# Design review: a nanobody against TFIIH subunit TFB5

Target, general transcription and DNA repair factor IIH subunit TFB5: MVNVHKGVLVECDPAMKQFLLYLDETMALGKKFILKDLDDTHVFILAEVVHTLQERVGELMDQNSFPITQK

Starting nanobody: DVQLVESGGGLVQPGGSLRLSCAASGFISIIYWMGWFRQAPGKEREFIGAIIISDGDLYYAVSEKGRFTISRDNSKNTLYLQMNSLRPEDTAVYYCAAGERRGGRLHPKRGYRYWGQGTLVTVSS

Co-folded model of the target and the binder:
Amino acid sequence: MVNVHKGVLVECDPAMKQFLLYLDETMALGKKFILKDLDDTHVFILAEVVHTLQERVGELMDQNSFPITQK
Amino acid sequence: DVQLVESGGGLVQPGGSLRLSCAASGFISIIYWMGWFRQAPGKEREFIGAIIISDGDLYYAVSEKGRFTISRDNSKNTLYLQMNSLRPEDTAVYYCAAGERRGGRLHPKRGYRYWGQGTLVTVSS
């Protein structure tokens, strides 16, 4: 049976991709949010975490540079 | 390298249906995912959905309201987008895309994606 998922595709550079994997692995946002790791620059995530993730990235950009681009 | 060619676009009335096709050719064994995007005039490119080649699992954008269905014919290396209940806001150029998994030995550069030239869908009375 084919599984069907709904979410948001995130396009980002490889460094940001590794940061997102870290946040997911450590449950830093309180839950697992990555539905599929597509490639070095694409990851499919739960829609409900998009706002939280954008805020967390913005906070870190004040301390370091981690660009994120949604598609 | 991989070539993607979309077809099936055209003019359709609101409420109508259309099926887009994307034929993949070339070194297709490196493809990990295929998907559909669209870009309306004056807007950013929008993700519609993708299929994982190895297991057939489907990933749709939450903005998709269930009117579009992605499927694939493995024997023909062809990806389909079935669009139903079309509305004027669905007017866009629809692009097929395919991606490699992390640039293997045959493609050491990261992030390679392949794009078709697009097929125009116009929904208008």
């Amino acid at each position: 049976m084919v599984n069907v998922h709904k979410g948001v595709l995130v396009e980002c550079d490889p460094a940001m991709k590794q940061f997102l994997l870290y946040l997911d692995e450590t449950m830093a946002l309180g839950k697992k949010f990555i539905l599929k790791d597509l490639d070095d620059t694409h990851v499919f995530i739960l829609a409900e975490v998009v706002h939280t993730l954008q805020e967390r990235v913005g906070e870190l950009m004040d301390q370091n540079s981690f660009p994120i681009t949604q598609k | 390298d991989v070539q993607l060619v979309e077809s099936g676009g055209g003019l359709v009335q609101p409420g109508g249906s259309l099926r887009l096709s994307c034929a993949a050719s070339g070194f297709i064994s490196i493809i990990y995912w295929m998907g559909w995007f669209r870009q309306a005039p004056g807007k950013e490119r929008e993700f519609i959905g993708a299929i994982i080649i190895s297991d057939g699992d489907l990933y749709y954008a939450v903005s998709e309201k269930g009117r579009f269905t992605i499927s694939r014919d493995n024997s023909k290396n062809t990806l389909y987008l079935q669009m139903n209940s079309l509305r004027p806001e669905d007017t866009a150029v629809y692009y097929c895309a395919a991606g490699e998994r992390r640039g293997g030995r045959l493609h050491p550069k990261r992030g390679y994606r392949y794009w078709g030239q697009g097929t125009l869908v116009t929904v208008s009375s």

The site spanned the target's β-strands and adjoining loops. Binder residues 58 to 62 paired with the backbone of target N3, H5 and G7, while CDR1 lay against target L38 and CDR3 faced the acidic loop around target D40. Numbering is sequential along each chain, and target residues are always labelled as such.

Every structure and every effect on binding reported here came from computation, not experiment. Each mutant was made from, and compared with, the best design so far, called the incumbent.

## Around target K36, L38 and N3

The binder with Y32→F/I52→L/R110→T was predicted to underperform the starting design. F32 still rested on target L38 and L52 on target K36, while T110 gave up the arginine's faint contact with target P14 and D40. These small differences did not clearly explain the loss.

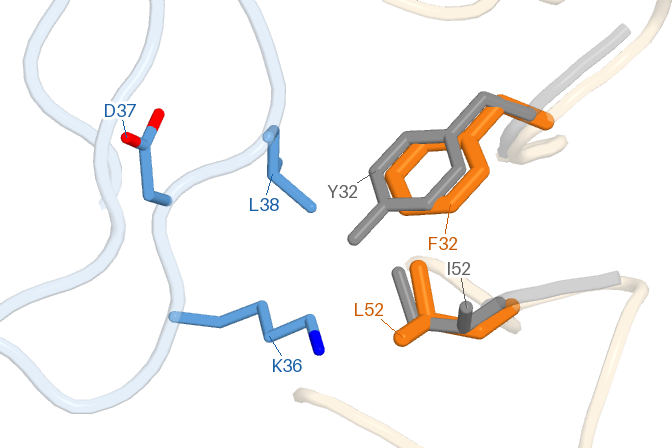
Y32→F and I52→L beside target K36, D37 and L38, with old side chains gray, new ones orange and target residues blue. Only one of the repeated predictions is pictured each time, with dashes for its possible hydrogen bonds; only those that persist from model to model count as bonds in the text.

D57→S/R101→Y: a worse binder in the prediction. D57 had hydrogen-bonded to the backbone of target N3, whereas R101 had held no stable contact. That suggested position 57 as the cause, but the mutant could not be placed reliably.

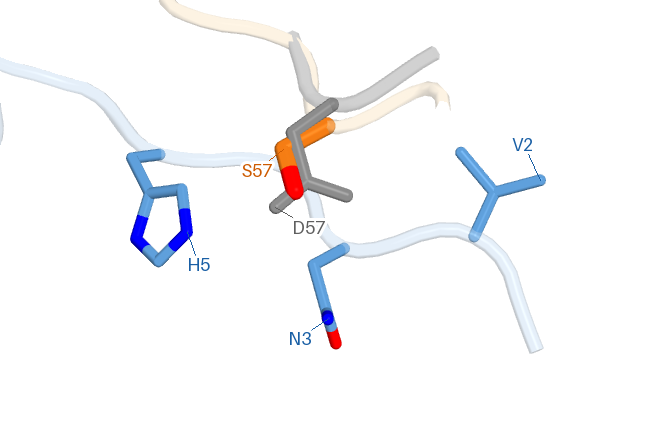
D57→S beside target V2, N3 and H5.

Bearing Y32→F/E100→D/G111→R, the binder was predicted to bind with about the same strength, so the starting design stayed. F32 lay against target K36 and L38, and neither D100 nor R111 engaged the target. An aromatic ring without the hydroxyl seemed adequate at 32 in this background.

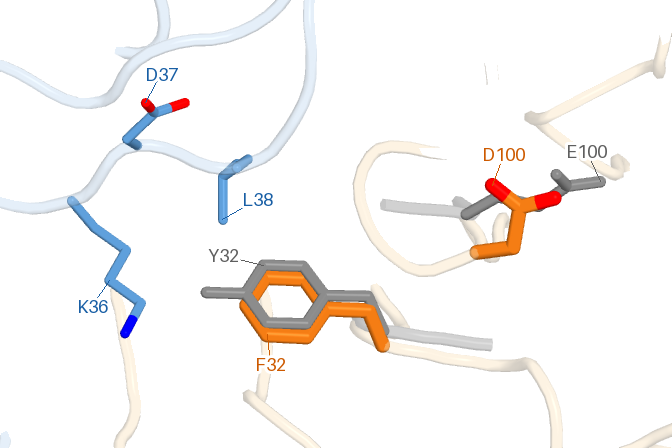
Y32→F and E100→D with target K36, D37 and L38.

Following W33→H/D57→A/R113→N, the complex showed impaired computed binding. W33 had covered target L38, D57 had bonded to target N3, and R113 had formed a salt bridge with target E11. With no trustworthy structure, the effects could not be separated.

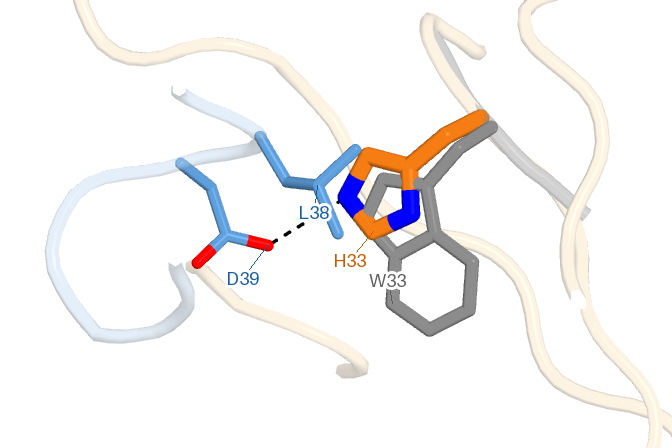
W33→H beside target L38 and D39.

## Target K36 and the acidic loop

I52→D/K109→G/R113→S rendered the modelled binder stickier and gave a new incumbent. D52 stayed against target K36 and added a salt bridge to it, while G109 grazed target D40. S113 only brushed target D39, surrendering the arginine's contacts with target E11, T41 and H42. The new charge pair plausibly outweighed those losses, though no mutation was tested alone.

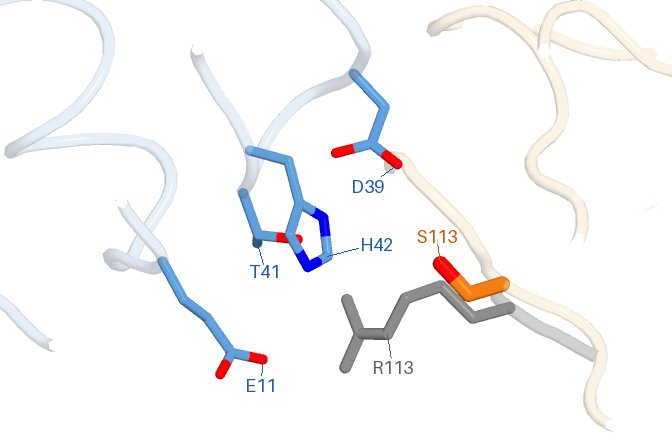
R113→S with target E11, D39, T41 and H42.

The binder with S54→K/R110→Y was predicted to outbind the incumbent and replaced it. Position 54 remained out of contact, but Y110 settled against target D40, which the arginine had only skimmed, and S113 gained a hydrogen bond to target D39. A closer fit of CDR3 to this loop was the likeliest explanation.

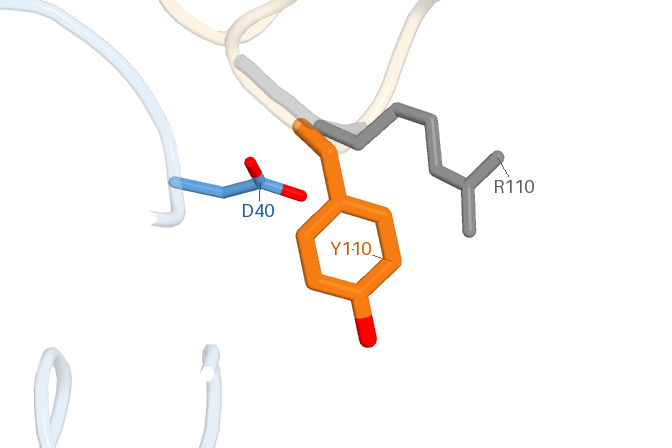
R110→Y beside target D40, with the old binder laid onto the new pose.

## The paired strand and its flanking loops

Y32→E/D57→T/L58→S/Y59→V: a far worse binder by prediction, with no dependable pose. In the incumbent, Y32 had hydrogen-bonded to the backbone of target D37 and L38, D57 had held target N3, L58 had covered target V4, and Y59 had nestled among target H5, L35, K36 and F44. Losing both rings and the leucine probably removed much of the nonpolar packing.

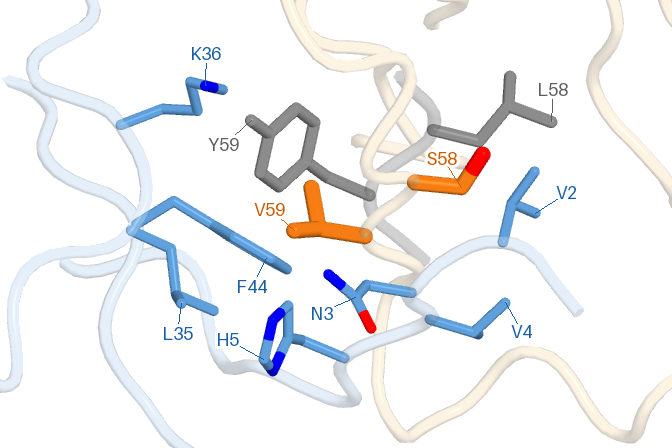
Y59→V and L58→S with target V2, N3, V4, H5, L35, K36 and F44.

Bearing D52→I/H107→Y/Y110→D/S113→Y, the binder was expected to bind far less strongly. I52 lost the salt bridge to target K36, and D110 left target D40, perhaps through charge repulsion. Y113 traded a hydrogen bond to target D39 for packing against target H42, and Y107 found no partner. Y32 and W33 also lost hydrogen bonds to the target backbone.

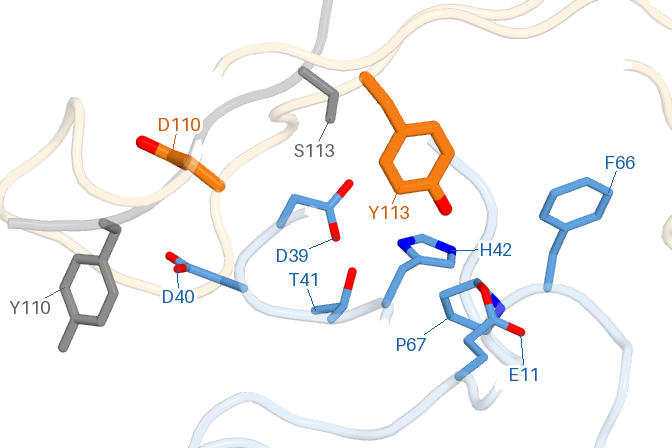
S113→Y and Y110→D with target residues including E11, D39, D40, T41 and H42.

Following D55→T/G56→M, the complex showed weaker predicted binding. Both original residues had only grazed target V2. M56 still did and T55 did not, too small a change to account for the result.

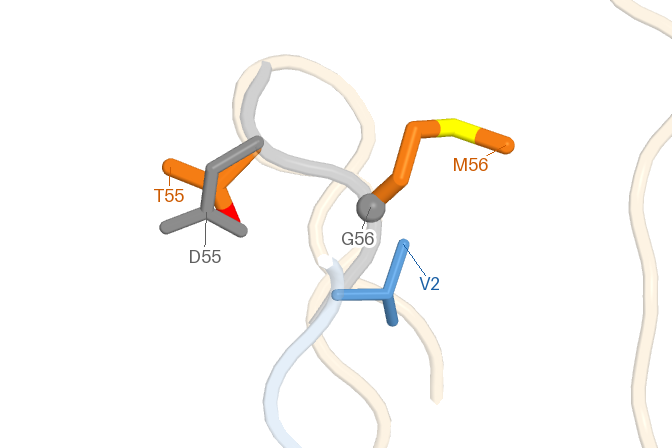
D55→T and G56→M near target V2.

D57→S/R102→H/Y112→N left the modelled binder far less sticky. The shorter S57 lost the aspartate's hydrogen bonding to target N3, while the other mutations removed only glancing contacts. Y32 also lost its bonds to the target backbone, and E44 its salt bridge to target K71. This again implicated D57 without isolating it.

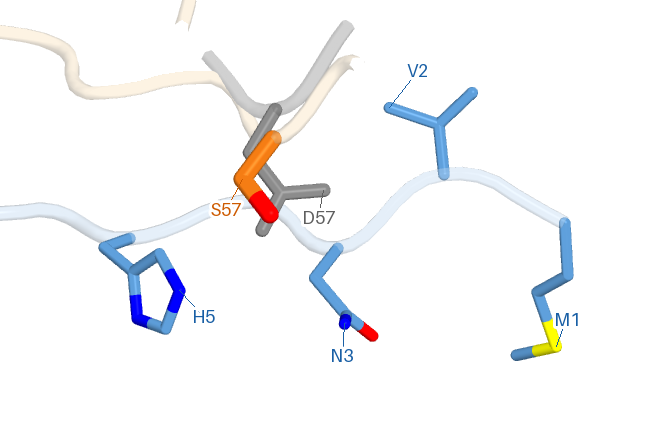
D57→S with target M1, V2, N3 and H5.

The binder with D57→Y/Y59→K was predicted to underperform the incumbent by a wide margin. A bulky ring replaced the partner of target N3, and a positive charge replaced the ring beside target K36 and F44. Crowding and repulsion were both plausible, but the pose was too uncertain to tell.

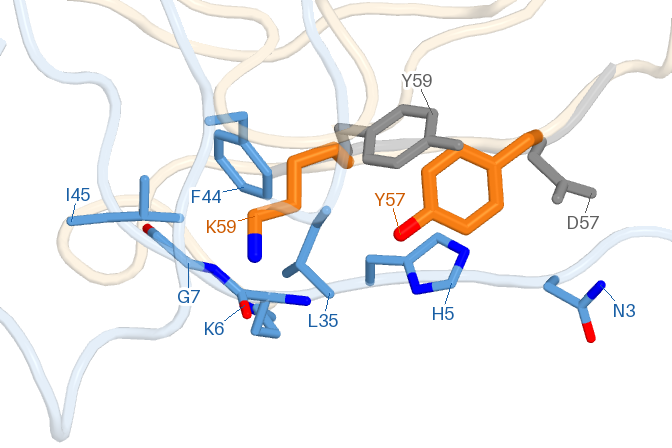
D57→Y and Y59→K, laid onto the earlier design's pose, with target residues including N3, H5, L35 and F44.

I31→L/P108→R: a worse binder as computed. Neither position held a lasting contact before or after, so the effect was presumably indirect. Y32 exchanged its bonds to the backbone of target D37 and L38 for bonding to target K36, and E44 parted from target K71.

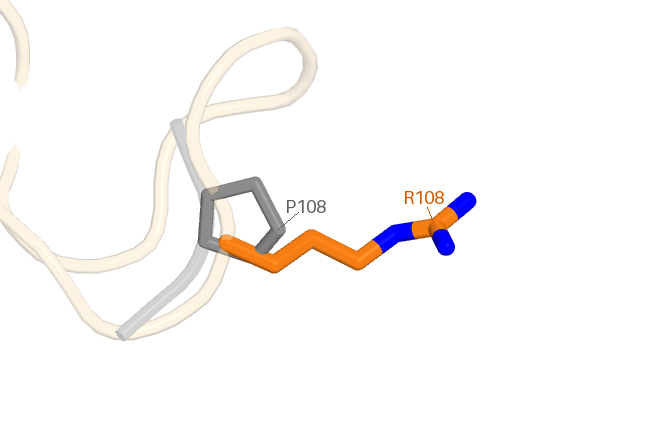
P108→R, with no target residue near enough to be drawn.

Bearing Y32→D/Y59→H, the binder was predicted to bind much less strongly and had no reliable pose. Aspartate probably could not replace a ring against target L38, and the smaller, more polar histidine may have fitted poorly beside target L35 and F44.

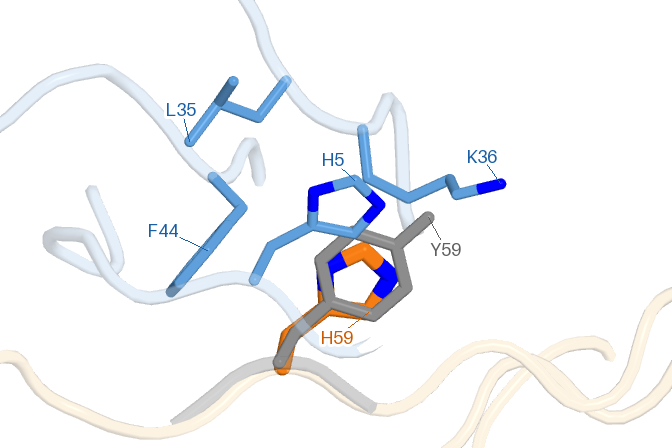
Y59→H among target H5, L35, K36 and F44.

## CDR3 and the surface around target T41

Following S29→D/D55→T/R105→S/Y112→S, the complex showed improved predicted binding, and this mutant became the incumbent. S105 hydrogen-bonded to target T41, where the arginine had made no stable contact, and G104 gained a backbone bond with target D40. D29 and S112 were out of contact, and T55 brushed target V2. A small residue at 105 may have let CDR3 lie closer, offsetting some contacts lost by Y32, D57 and Y59.

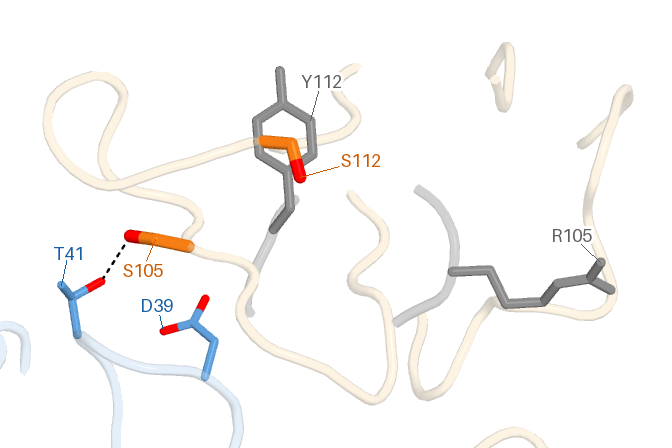
R105→S and Y112→S near target D39 and T41, with the old binder laid onto the new pose.

I30→N/H107→Y rendered the binder far less sticky in the model. Position 30 stayed out of contact. Y107 packed against and hydrogen-bonded to target E11, which histidine had barely reached, but Y110 came away from target P14. The contacts did not explain so large a drop.

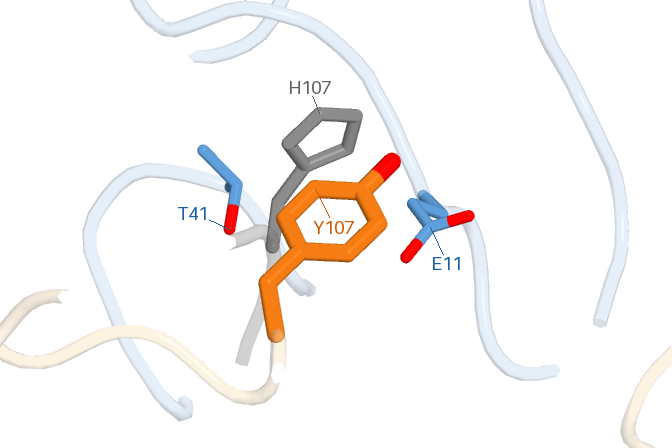
H107→Y beside target E11 and T41.

The binder with D52→E/T55→G/G104→N/Y110→D was predicted to fall far short of the incumbent, and its pose shifted. E52 kept the salt bridge to target K36 but not the packing, and G55 still grazed target V2. N104 lost the backbone bond with target D40, and D110 lost the tyrosine's seat on target D13, P14 and T41. The loop may have needed glycine's flexibility, and a carboxylate likely suited this acidic surface poorly.

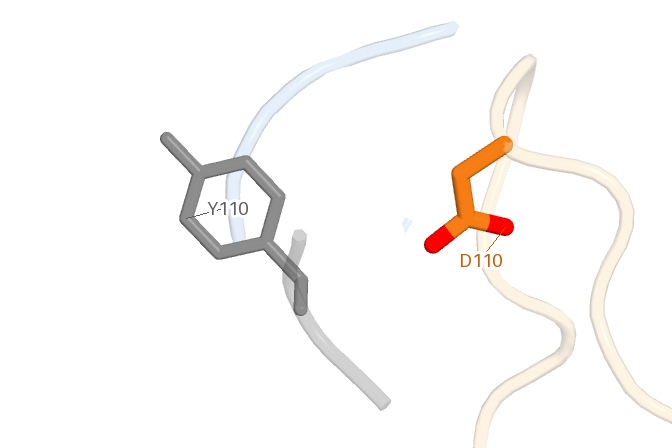
Y110→D, with the old binder laid onto the new pose and no target residue near enough to be drawn.

Y32→G/L58→N/G103→K/S105→A: a far worse binder by prediction, again in a shifted pose. G32 lost all contact with target K36, D37 and L38, A105 lacked the hydroxyl for target T41, and K103 found no partner. G104 and L106 also let go of the target. N58 preserved the strand pairing and the contact with target V4, so the damage more likely lay in CDR1 and CDR3.

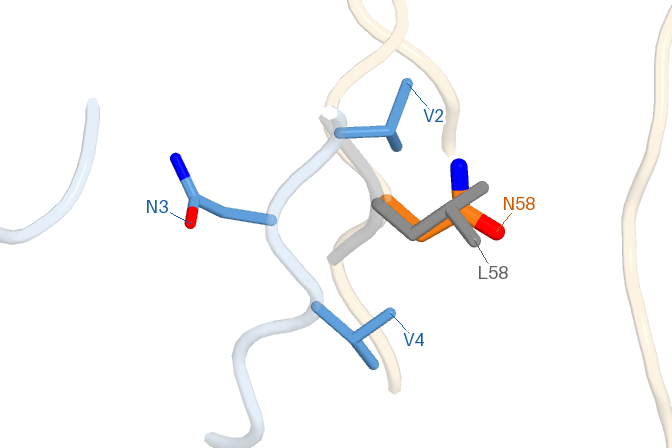
L58→N beside target V2, N3 and V4.

## The whole interface

The best design carried S29→D/I52→D/S54→K/D55→T/R105→S/K109→G/R110→Y/Y112→S/R113→S. It was predicted to bind far better than the starting nanobody, with a confidently modelled interface.

Final sequence: DVQLVESGGGLVQPGGSLRLSCAASGFIDIIYWMGWFRQAPGKEREFIGAIDIKTGDLYYAVSEKGRFTISRDNSKNTLYLQMNSLRPEDTAVYYCAAGERRGGSLHPGYGSSYWGQGTLVTVSS

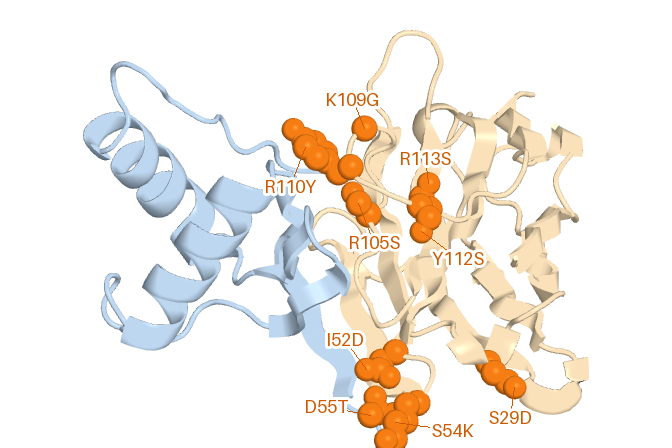
The final complex, with the target pale blue, the binder pale orange and side chains that differ from the start as orange spheres.

The predictions favored a binder that kept the backbone pairing of L58, Y60 and V62 with the target's N-terminal strand, flanked by aspartate at 57 for target N3 and tyrosine at 59 for target H5, K36 and F44. They also favored aromatic residues at 32 and 33 over target L38, and aspartate at 52 opposite target K36. Framework F37 and F47 covered target L9 but were never varied. In CDR3, the preferred combination was glycine at 104, serine at 105 for target T41, leucine at 106 against target H42, and tyrosine at 110 against target D13, P14 and T41.

Because mutations always came in groups, each preference remained an inference. On that footing, the predictions argued against small or charged replacements for Y32 and Y59, replacing D57, aspartate at 110, and tyrosine at 107.